The target is bacterial adenylosuccinate synthetase, an enzyme of purine nucleotide synthesis, and the sequence used here may be just one domain. The site spans helices, strands and the loops around them.

Target sequence: MGEGPFPTEIKDSLGEKIREKGGEYGATTGRPRRCGWLDMVALRYAARINGFSGIVLTKLDILDDLDKIKICTAYRFEGKLYEEFPKELSILEKCEPVYEEVRGWKENTSGIKSFEKLPSAAQAYIKEIERMLNVKVRIISSGQKRDELIMRGEIF

Starting binder, a nanobody: QVQLQESGGGLVQAGGSLRLSCAASGRTSDIDATGWFRQAPGKEREFVAAIISAGGVTKYVDSVKGRFTISRDNSKNTVYLEMNSLKPEDTAVYYCGATDLQLFIIGSQLNYGYWGQGTQVTVSS

Computed backbone of the complex, before any changes:
């Protein structure tokens, strides 16, 4: 993520727990990785200008221990809601994210290789992402092994 | 935290072949996908090919399908683009990019946060 604005960054003890889970994949350099909730404002912008359909979701299992999962659906800045990605960096630096919550699943998803075997709450989280973006999530990975993929059709 | 170094560009006649390399260093385990993009003079940077770290799934822009092959050597932290049957319209600066995002659109350059310096490929007629 670098040093730029990260409106959905998680800086509290929950963020530390998520970073520790993510660190199992390779936080060996000693530098903390910034993490945050899913940002639909930024992702809708990227999807709109890309011209391709299909989304890749990796490391699903870092969410396995959560009761609730947040999805940022807008930014709030000076009393206004921004559902579209703003052009101005100052808005990104100062805005507050607006969240919707979905249920977590509190189950181990590592190594699951079919969508239908995911916990129902995990399926619902992914379907909510698809609804918000109007684009299908084609590839889901969960777990540390390179062959642990859920394929939901060809990306292109 | 991730550094990318391209190599392998050069001048080649139409119909020829080149192999580009993208060597990654730093927090390479954080990389979720590596992609090749190219920029011809006066044009915007465009997607060429990408490989997803999980499972090694690949994607290509239609104009290079069957001619270009992307691959990864995990022992060297290097992604390759093998370019065959090169055409003058393939002339461009080729950039490798990497993403560490959990959720991304593989062909969108906006989802790639790390970039190399680029390597020139020139295909003469």
């Amino acid at each position: 993520m670098g040093e730029g604005p990260f409106p959905t960054e998680i800086k509290d003890s929950l963020g530390e727990k998520i970073r520790e889970k993510g660190g199992e994949y390779g936080a060996t350099t000693g530098r903390p990785r910034r993490c945050g909730w899913l940002d639909m404002v930024a992702l809708r912008y990227a999807a709109r200008i890309n011209g391709f359909s299909g989304i890749v979701l990796t490391k699903l299992d870092i969410l396995d221990d959560l009761d609730k999962i947040k999805i940022c659906t807008a930014y709030r800045f000076e009393g206004k809601l921004y559902e579209e990605f703003p052009k101005e960096l100052s808005i990104l630096e100062k805005c507050e994210p607006v969240y919707e919550e979905v249920r977590g699943w509190k189950e181990n998803t590592s190594g699951i290789k079919s969508f239908e075997k995911l916990p129902s709450a995990a399926q619902a989280y992914i379907k909510e992402i698809e609804r918000m973006l109007n684009v299908k999530v084609r590839i889901i990975s969960s777990g540390q092994k390179r062959d642990e993929l859920i394929m939901r059709g060809e990306i292109f | 935290q991730v550094q990318l170094q391209e190599s392998g560009g050069g001048l080649v006649q139409a119909g020829g072949s080149l192999r580009l390399s993208c060597a990654a260093s730093g927090r390479t385990s954080d990389i979720d996908a590596t992609g090749w993009f190219r920029q011809a003079p006066g044009k915007e940077r465009e997607f060429v090919a990408a490989i997803i770290s999980a499972g090694g799934v690949t994607k290509y822009v239609d104009s290079v399908k069957g001619r270009f092959t992307i691959s990864r050597d995990n022992s060297k932290n290097t992604v390759y683009l093998e370019m065959n049957s090169l055409k003058p319209e393939d002339t461009a600066v080729y950039y490798c990019g990497a993403t560490d995002l959990q959720l991304f659109i593989i062909g969108s350059q906006l989802n790639y946060g790390y970039w190399g310096q680029g390597t020139q490929v020139t295909v003469s007629s």

Residues are numbered sequentially along each chain, not by an antibody scheme. All structures and binding outcomes here come from computation, and none has been measured. Each mutant is built on, and compared with, the best design so far, called the template.

Q: In the binder's CDR2, Ile52 rests against target Val56. Is predicted binding tighter or looser after changing Ile52 to Ser?

A: Looser, so the template stands. Ser52 makes no lasting target contact, and binder Lys59 loses target Phe156. A small polar side chain probably cannot cover the hydrophobic valine.

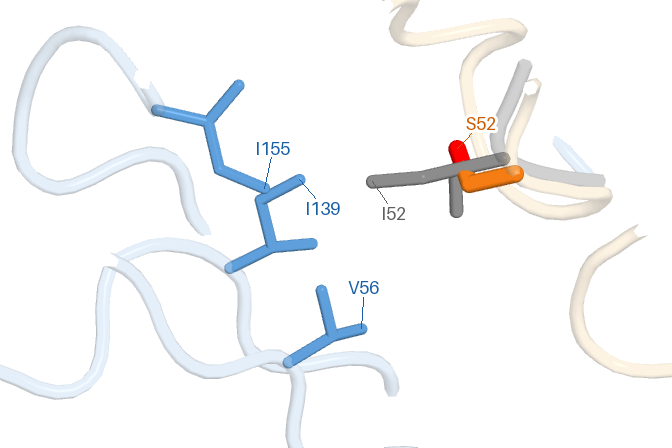
Ile52 to Ser near target Val56, Ile139 and Ile155, with the old side chain gray, the new one orange and target residues blue. The close-ups each come from a single predicted structure, whose polar contacts are dashed; a bond that most other predictions lack is treated as absent in the text.

Q: In CDR1, Ser29 hydrogen-bonds to the backbone of target Gly26, while Asp32 bonds to target Thr58 and forms a salt bridge with target Lys59. What verdict would you give Ser29 to Leu with Asp32 to Ser?

A: Neutral; predicted binding is flat, and neither change is kept. Leu29 lies against target Tyr25 and Gly26, while Ser32 only grazes Thr58. The new packing may offset the lost bonds, or those bonds may be worth little.

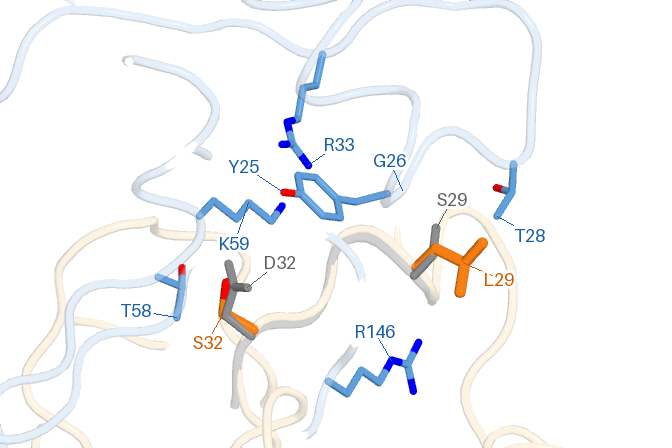
Ser29 to Leu and Asp32 to Ser, near target Tyr25, Gly26, Thr58 and Lys59.

Q: In CDR3, Leu110 sits against Tyr45, Ala46 and Ile49 of a target helix. If you tried Leu110 to Phe, what outcome would you anticipate?

A: Essentially no change in predicted binding, so Leu stays. Phe110 holds only Ile49, and binder Ile105 loses Ala46. Extra bulk seems to buy nothing here.

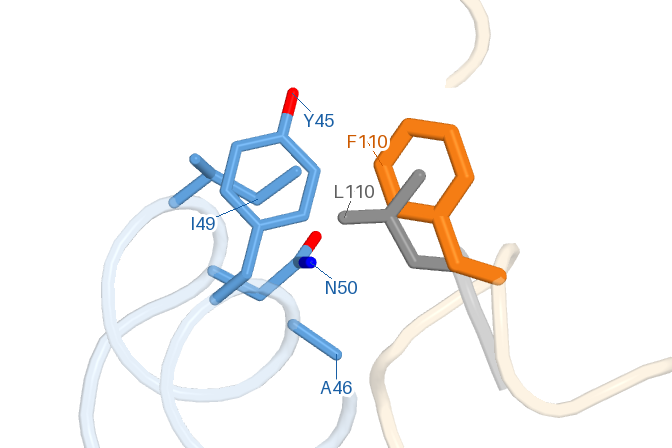
Leu110 to Phe beside target Tyr45, Ala46 and Ile49.

Q: Binder Ile52 covers target Val56, and nearby Ala54 brushes target Ser141, Arg146 and Leu149. Does Ile52 to Ser with Ala54 to Tyr give better affinity than the template has?

A: No, poorer predicted affinity, and the mutant is dropped. Tyr54 reaches target Thr58, Ser141 and Arg146, and binder Ile106 gains a backbone hydrogen bond to target Gly54, but Ser52 again has no stable contact. Since that change also hurts alone, the tyrosine apparently fails to make up for it.

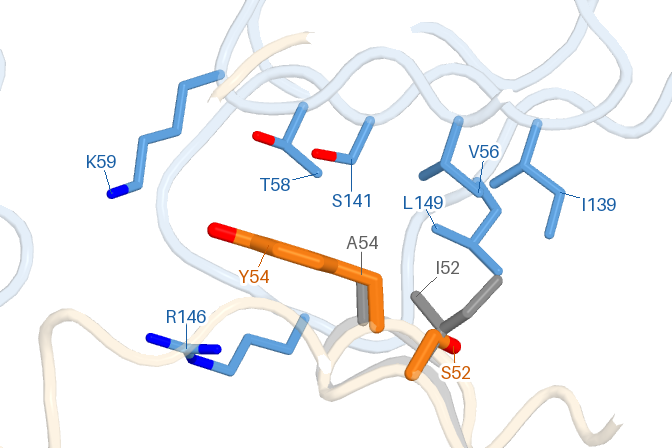
Ala54 to Tyr and Ile52 to Ser, near target Val56, Thr58, Ser141 and Arg146.

Q: Asn111 in CDR3 only skims target Ala46. Would you keep the Asn111 to Gly mutant or drop it?

A: Either way; predicted binding doesn't shift, and the template stays. Gly111 has no persistent contact, but there was probably little to lose.

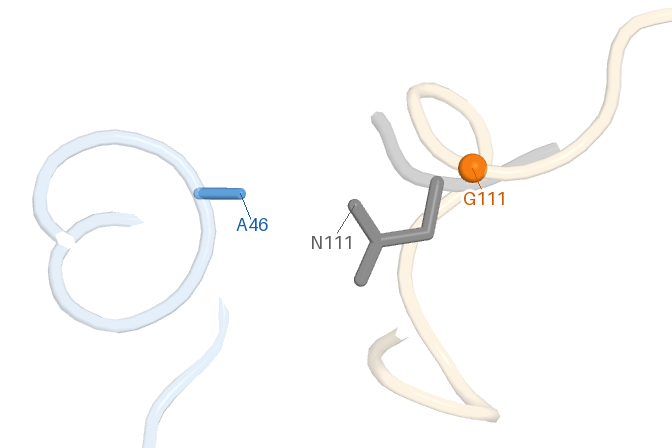
Asn111 to Gly near target Ala46.

Q: Asp30 in CDR1 forms a salt bridge with target Arg33, and Ser108 in CDR3 touches target Asn50. Tighter or looser binding after Asp30 to Asn with Ser108 to Asn?

A: Neither, really, in the prediction, so both are set aside. Asn30 gives up the salt bridge, while Asn108 hydrogen-bonds to Asn50 and meets target Ala46. Three neighbouring CDR3 residues each lose a contact, so gains and losses may cancel.

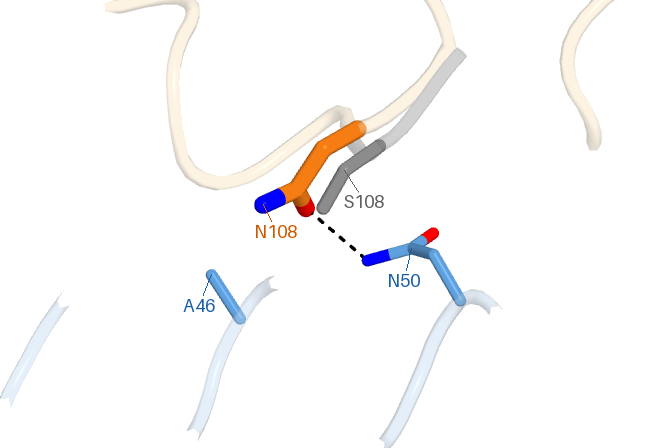
Ser108 to Asn beside target Ala46 and Asn50.

Q: Arg27 in CDR1 hydrogen-bonds to Thr29 and the backbone of Arg31 in a target loop. What verdict would you give Arg27 to Trp?

A: Neutral; modelled binding is level, and Arg remains. Trp27 keeps both bonds and lies against both residues, while binder Ile105 loses target Leu43 and Ala46. The positive charge appears dispensable here.

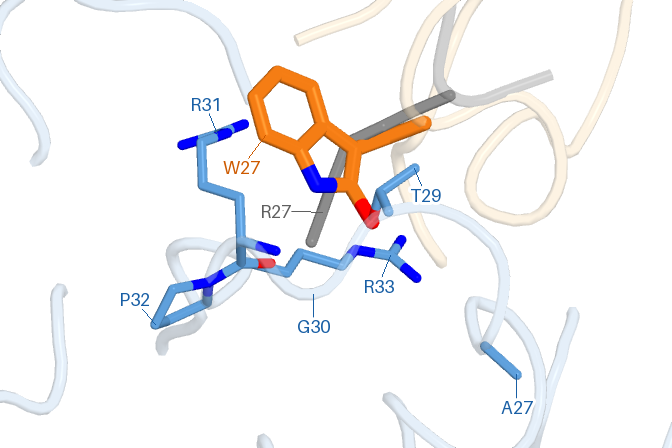
Arg27 to Trp beside target Thr29, Arg31 and Pro32.

Q: In CDR3, Gln102 contacts target Leu57 and Thr58 and hydrogen-bonds to the backbone at Thr58 and Lys59. Binder Ile105 nestles against target Leu43, Ala46 and Ala47. What would you anticipate from Gln102 to Val with Ile105 to Pro?

A: A decline in predicted binding, so the template holds. The binder shifts position: Val102 pairs with the backbone of target Val56, Pro105 hardly reaches target Phe52, and binder Asp32 loses its salt bridge. Valine has no side-chain amide for hydrogen bonding and proline restricts the backbone, so either could be responsible.

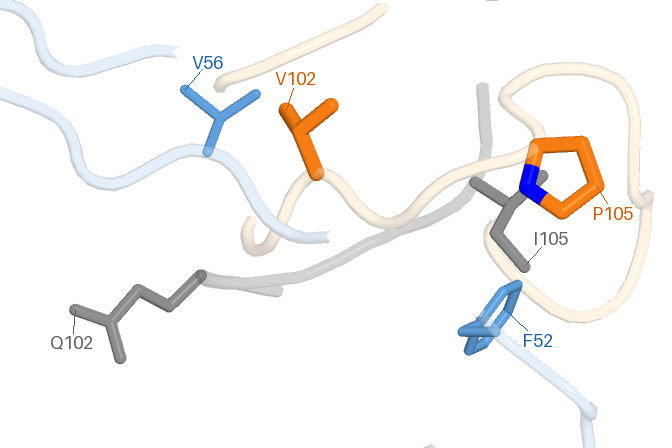
Gln102 to Val and Ile105 to Pro near target Phe52 and Val56, with the old binder laid onto the new pose.

Q: Leu101 in CDR3 makes only glancing contact with target Met1 and Thr58. Does Leu101 to Met give better affinity than the template has?

A: No, about equal predicted affinity, and Leu stays. Met101 merely brushes target Arg33 and Thr58, so neither side chain seems to contribute much.

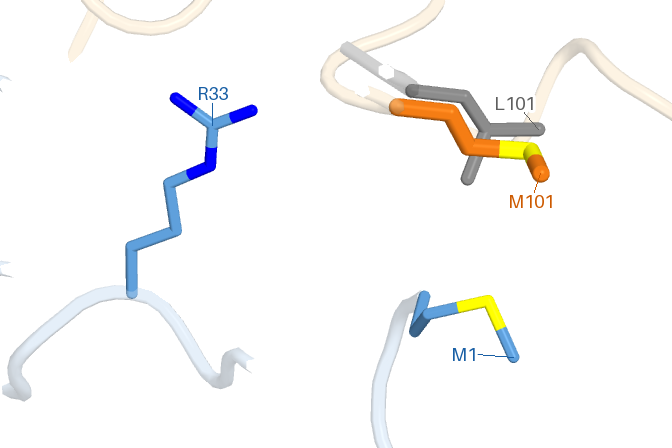
Leu101 to Met near target Met1 and Arg33.

Q: Binder Phe104 lies on target Val56 and Thr58 and pairs with the Val56 backbone, while Leu110 contacts target Tyr45, Ala46 and Ile49. Would you keep or drop Phe104 to Asn with Leu110 to Met?

A: Either way; computed binding doesn't move, and the template is retained. Asn104 preserves the backbone bond without the ring's packing, Met110 keeps Tyr45 and Ala46, and binder Ile106 moves onto Val56. At 104, the backbone may matter more than the side chain.

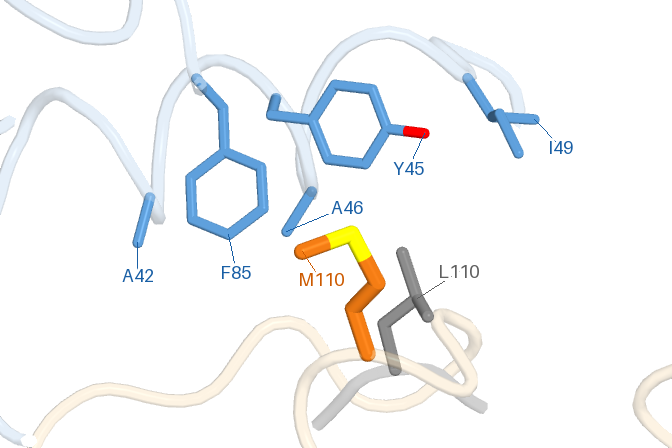
Leu110 to Met beside target Tyr45, Ala46 and Ile49.

Q: Leu103 in CDR3 reaches into a hydrophobic cluster of target Leu38, Leu43, Ile55, Leu57 and Ile129. Tighter or looser binding after Leu103 to Thr?

A: Tighter, as predicted by the computation, and this mutant becomes the template. Thr103 touches only Leu38, so its own contacts don't explain the gain. However, binder Ser108 now meets target Ala46 and hydrogen-bonds to its backbone, and binder Arg27 gains target Pro32, although Ile105 loses Ala46. The smaller residue may let the loop settle better.

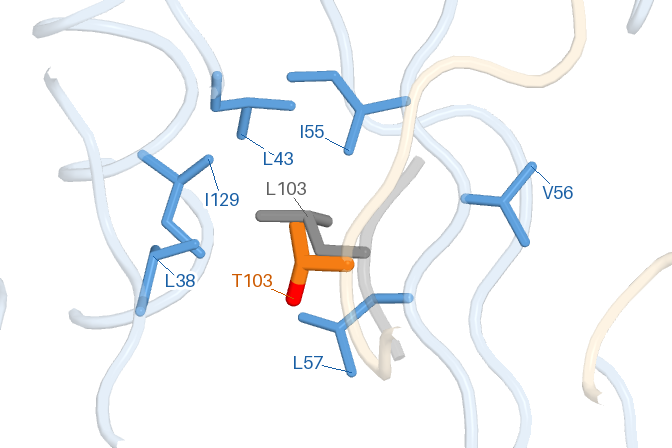
Leu103 to Thr among target Leu38, Leu43, Ile55, Leu57 and Ile129.

Q: Binder Asp32 touches and hydrogen-bonds to target Thr58 and forms a salt bridge with target Lys59. What verdict would you give Asp32 to Asn?

A: Favourable; predicted binding goes up, and Asn32 joins Thr103 in the template. It keeps the Thr58 contacts and replaces the salt bridge with a hydrogen bond to Lys59. A neutral amide may cost less to strip of water than a carboxylate, while reaching partners that the shorter serine missed.

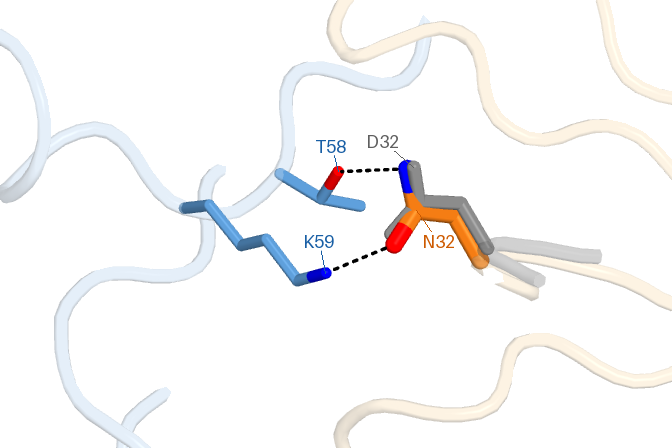
Asp32 to Asn beside target Thr58 and Lys59.

Q: Binder Ser108 now touches target Ala46 and Asn50 and hydrogen-bonds to both. If you tried Ser108 to Gly, what would you anticipate?

A: A decline in modelled binding, so Ser stays. Gly108 just grazes Asn50, binder Ala46 contact through Leu110 disappears, and binder Gly55 loses its backbone bond to target Arg146. Glycine removes the hydroxyl and adds flexibility, which probably loosens the loop's hold on the helix.

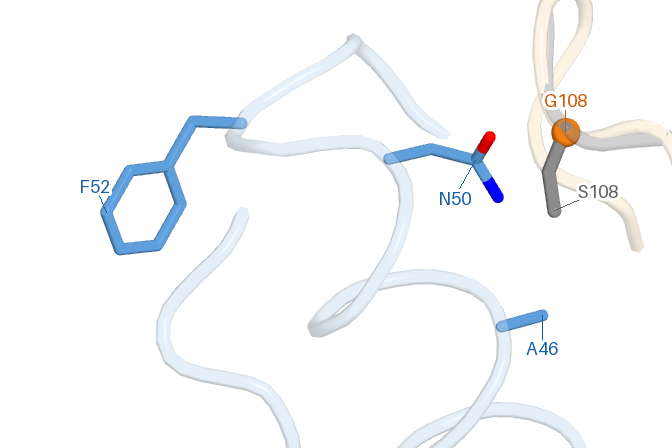
Ser108 to Gly near target Ala46, Asn50 and Phe52.

Q: Binder Thr103 contacts only target Leu38. Does Thr103 to Phe give better affinity than the template has?

A: No, poorer predicted affinity, and Thr remains. Phe103 reaches target Leu38, Leu57, Tyr125 and Ile129, and binder Ile105 regains target Ala46, but Ser108 loses its hold on Ala46. This resembles the arrangement with leucine, suggesting that bulk at 103 props the loop in a less favourable position.

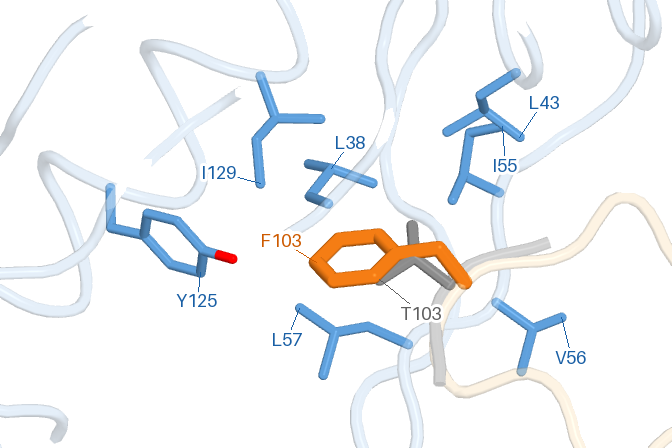
Thr103 to Phe among target Leu38, Leu57, Tyr125 and Ile129.

Q: In CDR3, Ile106 skims target Val56, Ile155 and Phe156, while Leu110 rests on target Tyr45, Ala46 and Ile49. Would you keep or drop Ile106 to Pro with Leu110 to Ala?

A: Keep it; predicted binding improves, and both changes carry forward. Pro106 settles on Val56, and Ala110 retains Tyr45 and Ala46. Binder Ile105 gains target Gly51, and the backbone of binder Gly107 bonds to target Ser53. Proline may stiffen the loop and alanine may ease its approach, but neither is tested alone.

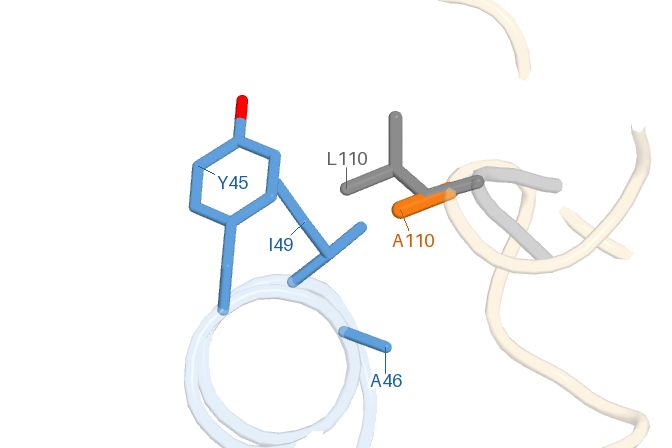
Leu110 to Ala beside target Tyr45, Ala46 and Ile49.

The best design overall carries Asp32 to Asn, Leu103 to Thr, Ile106 to Pro and Leu110 to Ala. It is predicted to bind far better than the starting nanobody, with a confidently modelled interface.

Final sequence: QVQLQESGGGLVQAGGSLRLSCAASGRTSDINATGWFRQAPGKEREFVAAIISAGGVTKYVDSVKGRFTISRDNSKNTVYLEMNSLKPEDTAVYYCGATDLQTFIPGSQANYGYWGQGTQVTVSS

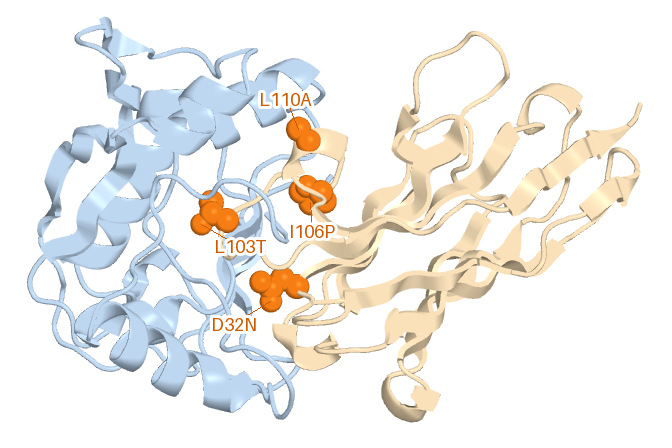
The final complex, with the target pale blue, the binder pale orange and side chains that differ from the start as orange spheres.

Against this target, the predictions favour a CDR3 that follows the target backbone from Val56 to Lys59 while fitting closely against the neighbouring helix. Binder Gln102 and the backbone of 104 supply hydrogen bonds, and Ile105 provides hydrophobic contact around target Leu43, Ala46 and Ala47. Position 108 appears to need a small polar side chain for target Ala46 and Asn50. Position 103 does best with threonine, despite the hydrophobic cluster beside it, and Pro106 with Ala110 is favoured as a pair.

Outside CDR3, the predictions favour a hydrophobic residue at binder 52 to cover target Val56, and a neutral amide at binder 32 facing target Lys59. The replacements tried at 27, 101 and 111 make little difference. The models argue against serine at 52, glycine at 108, bulk at 103, and replacing Gln102 and Ile105 together with valine and proline. More contacts from one side chain do not guarantee better predicted binding, so check what happens to the rest of the loop.